Side-chain swaps in an antibody Fv against a DUF2470 protein

The target is a DUF2470 domain-containing protein from Synechococcales, a group of cyanobacteria. The site is a mostly helical surface with adjoining loops, where charged residues mix with histidines and nonpolar side chains.

Target sequence: MAAEPLTPAISERICRHMNDDHSDAVLRYAHHYGGLTSATAASMTGVTAEAMTLEVNGETLSIPFDHMLTDSEDAHRTLVAMLRAMPAGADQGES

Starting Fv: VH: QITLKESGPTLVKPTQTLTLTCTFSGFSLEGDDVGGSWIRQPPGKALEWLALIDYIGEKYNNPSLKSRLTVTKDTSKNQVVLTMTNMDPVDTATYYCARVDPILVMDYWGQGTLVTVSS VL: DIQMTQSPSSLSTSVGDRVTITCRASQGVENHLAWYQQKPGKAPKLLIYEASFRKSGVASRFSGSGSGTDFTFTISSLQPEDVATYFCQQSYEYPLTFGQGTKLEIK

Modelled complex:
């Protein structure tokens, strides 16, 4: 049993995981879902049943989910689905 | 600093059961949303995925090895354990453990342990 | 099982060159693909996940692209420390499977 209610403590754990291990994905959430394509860094500061909250250059960005999250397992599944929905494209990192 | 360390026997006789333990440091199996995976690499050959136990405790085994494999998680010891029955010389390989993230990527690996199966 | 085939199997090139390695899946894996670096005698290290996302702390010269069956891994400007074998791995379905590897050397 790993599903837990989305308390502030669980939100903090999810944000820590995303910021520590998936910082590229957090930045791309800001680019793709938030439209902040010039951002060079972003951090996740909250996850509620309704939305994730990012901080980009001192500004707060709220990105709504397409459904109300039911628990921590739904939160992980939804964040993964949003990551997978972004174009995998031919972005080569060319200089 | 996140580290993983494989421990167990390095020499096993044919038909014996191999038990390998992966000990995790720098993070918690209980407090972080991760699981464990086992992978092997025979000398000069490609990596072969063996088994995993994910962050919610679901277990998956490579069907080519079917009932030979058991993977378990002991969160109180911060460990994942592989048991492999009926060892054969063809099973000689370096065995790695890895941390597995919810998207099934293996983001940190142990250094590996060579297990030789011979009489 | 999904077979992962890498090309080339080995590659020798100069510091500063662009390096391109491809990975082809025997059936579609969407974007569920990772790239690993393995130096001799060392464990693999995750570089790229979900085809194009860079693991935290990985240098920006490493990138990935593609979806479905055809994937590309690129080092934009080869550095001496990039000498290694590179592997792709699909996570679309069990069993998880790896490419056979591409050995990268400096001329």
């Amino acid at each position: 049993m790993a599903a837990e209610p989305l308390t502030p403590a669980i939100s903090e754990r999810i944000c820590r995981h995303m910021n520590d291990d998936h910082s590229d994905a957090v930045l791309r959430y800001a680019h793709h879902y938030g439209g902040l394509t010039s951002a060079t860094a972003a951090s996740m500061t909250g996850v509620t049943a309704e939305a994730m909250t990012l901080e980009v250059n001192g500004e707060t960005l709220s990105i709504p989910f397409d459904h109300m999250l039911t628990d921590s397992e739904d939160a992980h599944r939804t964040l993964v689905a949003m990551l997978r929905a972004m174009p995998a494209g031919a972005d080569q990192g060319e200089s | 600093q996140i580290t993983l360390k494989e421990s167990g026997p390095t020499l096993v006789k044919p038909t014996q059961t191999l038990t390998l333990t992966c000990t995790f440091s720098g993070f918690s199996l209980e407090g972080d949303d991760v699981g464990g995976s086992w992978i092997r690499q025979p000398p000069g050959k490609a990596l072969e995925w063996l088994a995993l136990i994910d962050y919610i405790g679901e277990k998956y085994n490579n069907p080519s090895l079917k009932s030979r494999l058991t993977v378990t998680k002991d969160t109180s010891k911060n460990q994942v354990v592989l048991t492999m029955t009926n060892m054969d010389p063809v099973d000689t390989a370096t065995y790695y453990c890895a941390r597995v993230d919810p998207i099934l990527v293996m983001d940190y690996w142990g250094q590996g342990t060579l297990v030789t199966v011979s009489s | 099982d999904i077979q992962m085939t890498q090309s080339p199997s080995s590659l020798s090139t100069s510091v500063g060159d662009r390096v391109t390695i491809t990975c082809r899946a025997s059936q579609g894996v969407e974007n569920h693909l990772a790239w690993y670096q393995q130096k001799p005698g060392k464990a693999p290290k995750l570089l790229i996940y979900e085809a194009s996302f860079r693991k935290s702390g990985v240098a920006s010269r490493f990138s990935g692209s593609g979806s479905g069956t055809d994937f590309t891994f690129t080092i934009s400007s080869l550095q001496p420390e990039d000498v290694a074998t590179y592997f792709c791995q699909q996570s679309y379905e069990y069993p998880l499977t790896f490419g056979q590897g591409t050995k990268l050397e400096i001329k």

HC and LC mark the antibody's heavy and light chains, and residues with neither label belong to the target. Numbering runs sequentially along each chain. Every structure and outcome here comes from a computed prediction, with no assay behind it.

The first design makes the swap HC Asp101→Gln in CDR-H3, where the aspartate hydrogen-bonds to the target's His22. It comes out far behind the start in the prediction. The Fv can no longer be placed with confidence, so there are no new contacts to read. Glutamine can also form hydrogen bonds, which suggests that the aspartate's charge or shorter reach matters.

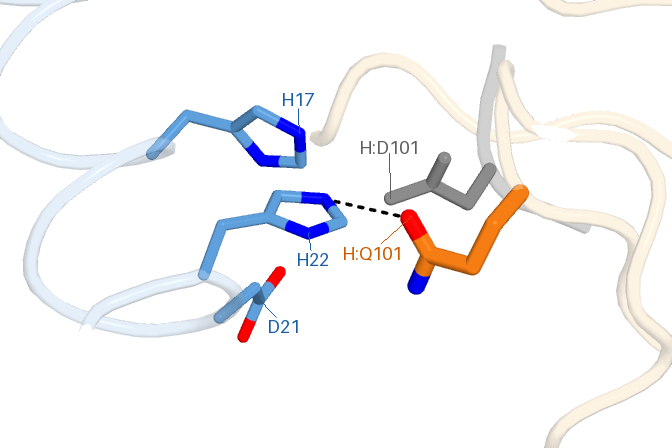
HC Asp101→Gln beside target His17, Asp21 and His22, with the old side chain gray, the new one orange and target residues blue. Here and below, any dashes link polar atoms that lie close in one sampled model; a bond that most other predictions lack is treated as absent in the text.

Again from the start, LC Arg54→Glu changes a CDR-L2 residue whose backbone hydrogen-bonds to Asp24. The prediction puts it far behind, with no reliable arrangement of the complex. A backbone bond does not itself require arginine, but reversing the charge so near an aspartate may introduce repulsion.

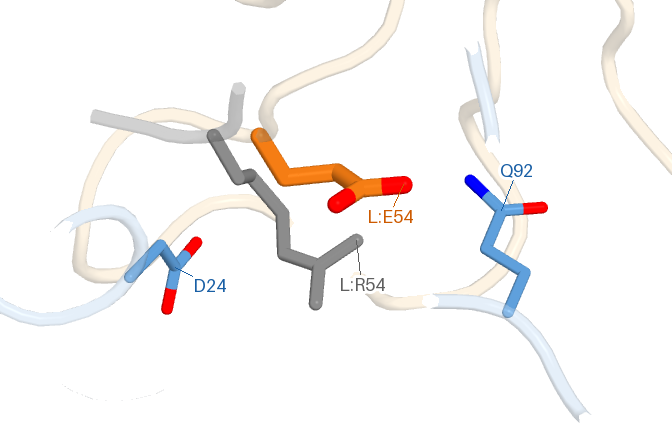
LC Arg54→Glu with target Asp24 and Gln92.

LC Tyr49→Val replaces a framework tyrosine that both lies against His22 and hydrogen-bonds to it. This design also falls far behind the start, and its placement is uncertain. Valine has neither the ring nor the hydroxyl, so it probably gives up both interactions.

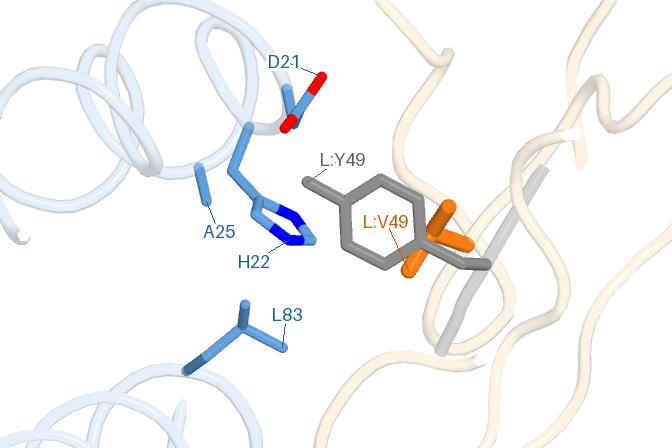
LC Tyr49→Val laid onto the earlier design's pose, with target Asp21, His22, Ala25 and Leu83.

In CDR-L2, LC Lys55→Phe replaces a lysine that only grazes Asp21. It comes out ahead in the prediction and becomes the best design so far. The ring rests against Asp21, and neighbouring LC Ser56 gains a backbone-to-backbone hydrogen bond with that residue. HC Asp101 also meets His17, although LC Phe53 loses contact with Asp24 and HC Asp33 comes near the like-charged Glu4. Lysine might seem the natural partner for an aspartate, but a broad surface that fits against it appears more useful here.

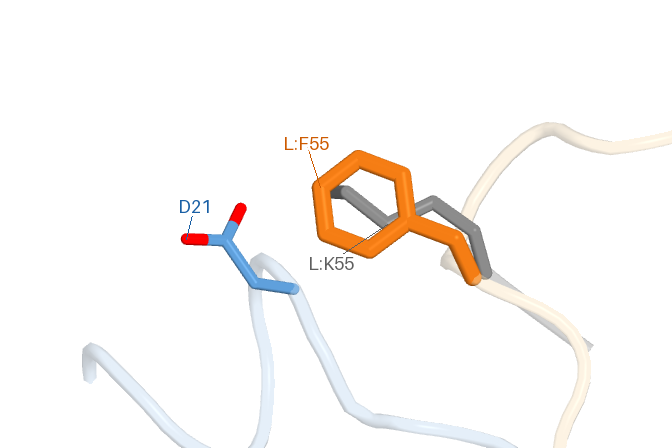
LC Lys55→Phe beside target Asp21.

With that swap carried forward, LC Phe53→Ala removes a CDR-L2 ring that touches Ala25, Arg28, Leu83 and Met86. The result lands far behind, and the prediction settles on no trustworthy complex. A methyl group presumably cannot span the patch that the ring covers.

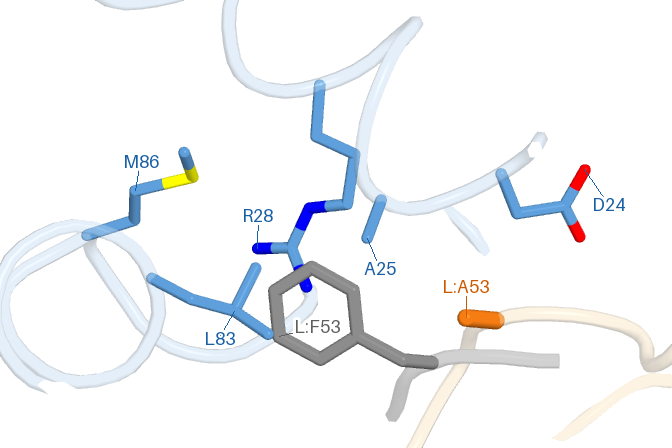
LC Phe53→Ala among target Asp24, Ala25, Arg28, Leu83 and Met86.

HC Pro102→Phe changes a CDR-H3 proline that sits against His17 and His76. This design comes out ahead and takes over as the best so far. Phenylalanine keeps both histidine contacts and also reaches Met18 and Val80, while HC Ile56 gains a backbone hydrogen bond with Met1. The likely benefit is that the larger ring covers nonpolar surface beyond the proline's reach.

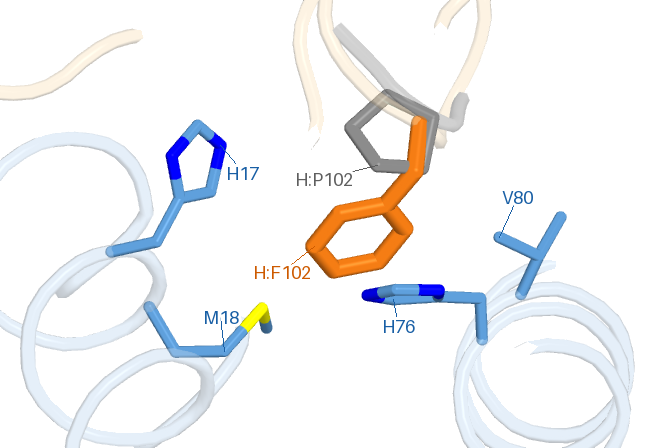
HC Pro102→Phe with target His17, Met18, His76 and Val80.

On the design carrying both new phenylalanines, LC Phe53→Ile replaces the ring lying across Ala25, Arg28, Leu83 and Met86. In the prediction it comes out behind. Isoleucine holds on to Ala25, Arg28 and Leu83 and picks up Asp24, but misses Met86. Elsewhere, LC Glu50 loses its contact with Leu83, and the backbone hydrogen bonds from HC Gly31 to Arg13 and HC Ile56 to Met1 disappear. A branched nonpolar side chain seems only a partial substitute for the long, flat ring.

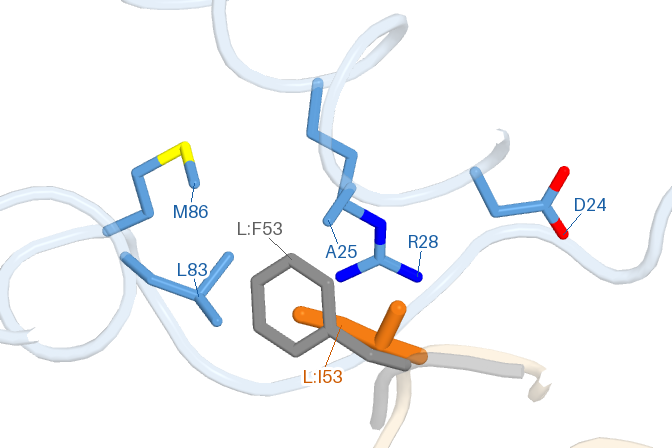
LC Phe53→Ile among target Asp24, Ala25, Arg28, Leu83 and Met86.

HC Ile56→Val shortens a CDR-H2 residue that touches Glu73 and shares a backbone hydrogen bond with Met1. It comes out about level with the best design so far, and isoleucine stays. Valine still touches Glu73 but lacks the bond to Met1, which suggests that this bond to the target's chain end contributes little.

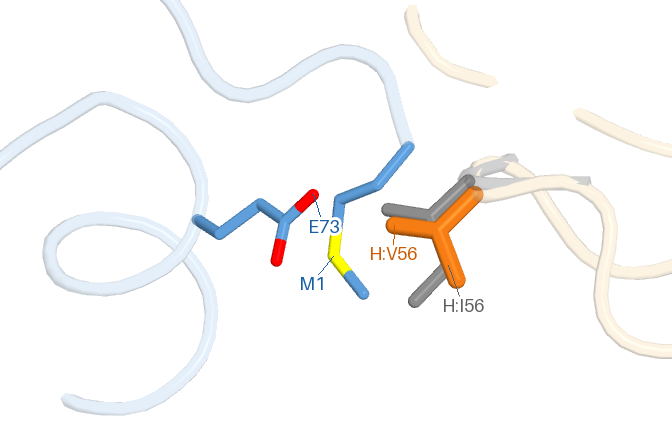
HC Ile56→Val with target Met1 and Glu73.

HC Phe102→Tyr adds a hydroxyl to the ring that contacts His17, Met18, His76 and Val80. The prediction places it far behind. Tyrosine keeps the histidines and Val80 but loses Met18, and the HC Ile56 bond to Met1 goes too. Since the valine design loses that bond at no evident cost, the likelier problem is a polar hydroxyl fitting poorly near Met18. Even so, the contacts change little for so large a drop.

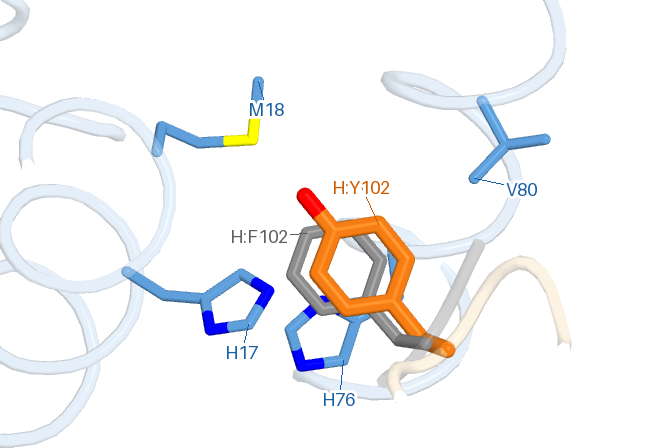
HC Phe102→Tyr with target His17, Met18, His76 and Val80.

HC Phe102→Asn trades the same ring, set among the histidines, Met18 and Val80, for a small amide. It too ends far behind, without a dependable placement on the target. Asparagine is probably both too short and too polar to cover this surface, and phenylalanine is retained.

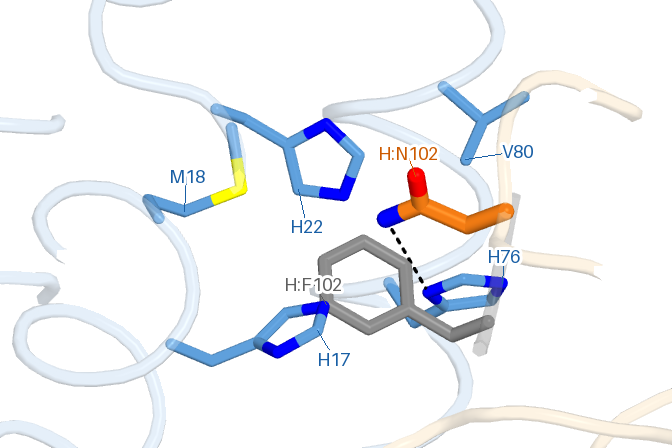
HC Phe102→Asn with target His17, Met18, His22, His76 and Val80.

LC Phe55→Asn replaces a ring that, in the best design so far, leans on Asp21 and His22. This design trails far behind, and its geometry is too uncertain to interpret. Both lysine and asparagine fare worse than phenylalanine here, which points to a need for broad contact surface more than polar groups.

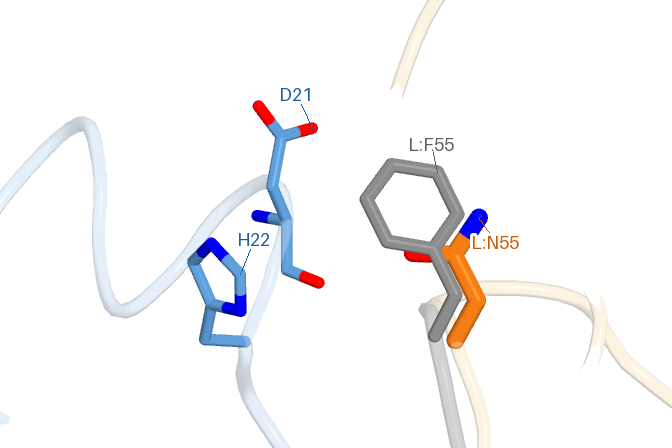
LC Phe55→Asn laid onto the earlier design's pose, beside target Asp21 and His22.

LC Phe53→Glu puts a carboxylate where the ring meets Ala25, Arg28, Leu83 and Met86. It comes out far behind in the prediction, which yields no convincing complex. Glutamate could in principle pair with Arg28, but much of the patch is nonpolar and Asp24 is close by. As with alanine and isoleucine, lost ring coverage is a likely cost, perhaps compounded here by burying a charge.

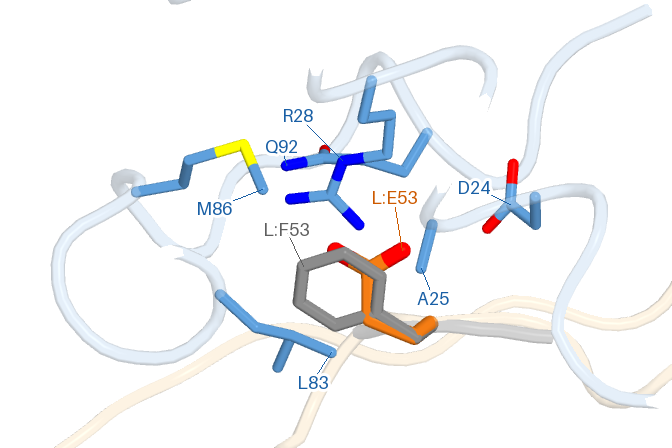
LC Phe53→Glu laid onto the earlier design's pose, with target Asp24, Ala25, Arg28, Leu83, Met86 and Gln92.

In CDR-H3, HC Asp107→Gly removes a side chain that lies close to the target's Asp21. The design comes out far ahead in the prediction and is now the best so far. Glycine makes no consistent target contact, but HC Val105 now touches His22 and HC Tyr55 hydrogen-bonds to His76. Relief of repulsion between the two carboxylates is the simplest explanation, though glycine's flexibility may also help the loop settle.

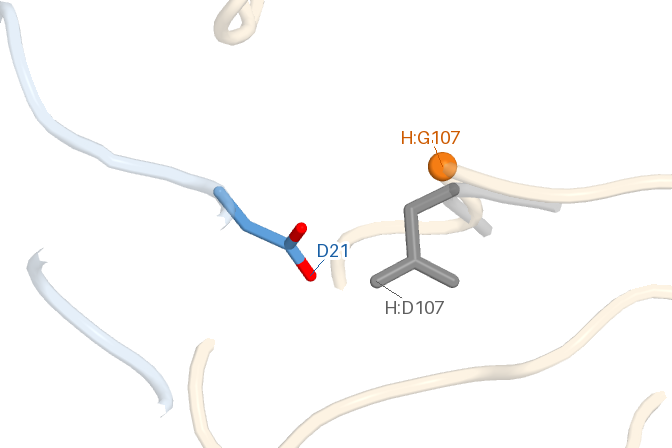
HC Asp107→Gly beside target Asp21.

With the glycine kept, LC Ser52→Phe changes a CDR-L2 serine that touches Ala88 and hydrogen-bonds to Arg28 through both backbone and side chain. The outcome is essentially unchanged, so serine stays. Phenylalanine preserves the backbone bond and rests against Arg28, Pro87 and Ala88. The added contact may roughly offset the lost side-chain hydrogen bond.

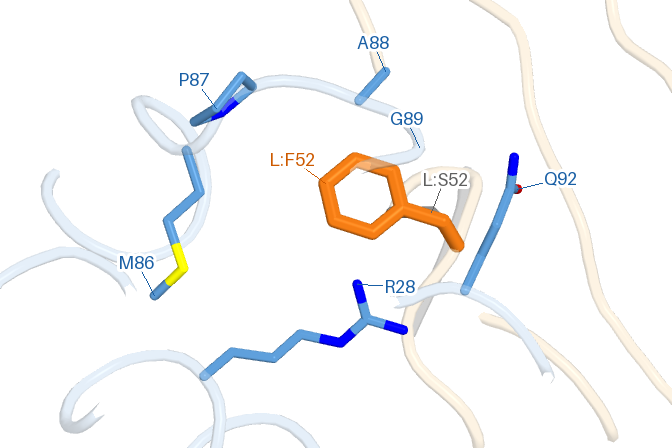
LC Ser52→Phe with target Arg28, Met86, Pro87, Ala88, Gly89 and Gln92.

LC Glu50→Leu replaces a CDR-L2 glutamate that lies against Leu83 and Arg84 and forms a salt bridge with the arginine. The prediction has it about even with the best design so far, and the swap is not kept. Leucine touches both residues without the salt bridge, HC Ile103 gains contact with Met18 and Leu83, and HC Asp33 is no longer close to Glu4. Either the salt bridge adds little or these changes make up for it.

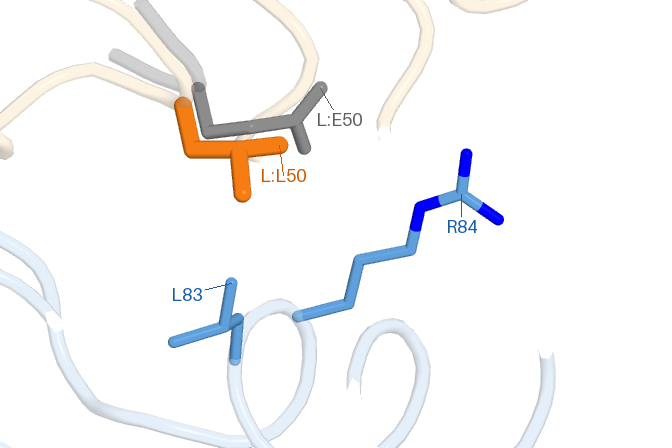
LC Glu50→Leu beside target Leu83 and Arg84.

The best design overall combines LC Lys55→Phe, HC Pro102→Phe and HC Asp107→Gly. It comes out far ahead of the start, and its interface is predicted with confidence.

Final Fv: VH: QITLKESGPTLVKPTQTLTLTCTFSGFSLEGDDVGGSWIRQPPGKALEWLALIDYIGEKYNNPSLKSRLTVTKDTSKNQVVLTMTNMDPVDTATYYCARVDFILVMGYWGQGTLVTVSS VL: DIQMTQSPSSLSTSVGDRVTITCRASQGVENHLAWYQQKPGKAPKLLIYEASFRFSGVASRFSGSGSGTDFTFTISSLQPEDVATYFCQQSYEYPLTFGQGTKLEIK

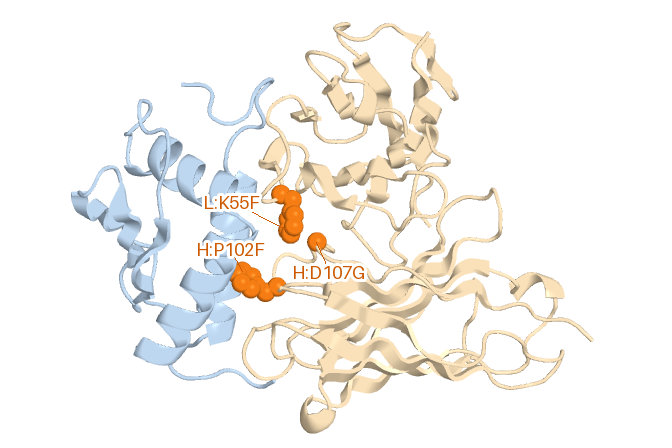
The whole final complex, with the target pale blue, the Fv pale orange and the side chains that differ from the start as orange spheres.

Against this target, the predictions favor phenylalanine at three positions: HC 102 against His17, Met18, His76 and Val80; LC 53 across Ala25, Arg28, Leu83 and Met86; and LC 55 against Asp21. The smaller or more polar alternatives tried at these positions all fall behind, including tyrosine at HC 102. Around His22, the favored partners are HC Asp101, a short acidic hydrogen-bond acceptor, and LC Tyr49, which offers both ring and hydroxyl.

Charge has to be judged position by position. The predictions favor keeping acids away from HC 107, near Asp21, and LC 54, near Asp24, yet HC Asp101 is preferred to glutamine even though it too lies near Asp21 in the final design. There is more freedom at HC 56, LC 52 and LC 50, where the nonpolar swaps tried make little difference. The modelled salt bridges from HC Asp32 to Arg16, HC Asp33 to Arg13 and HC Arg99 to Asp21 also belong to the final interface, but no swap tests their importance.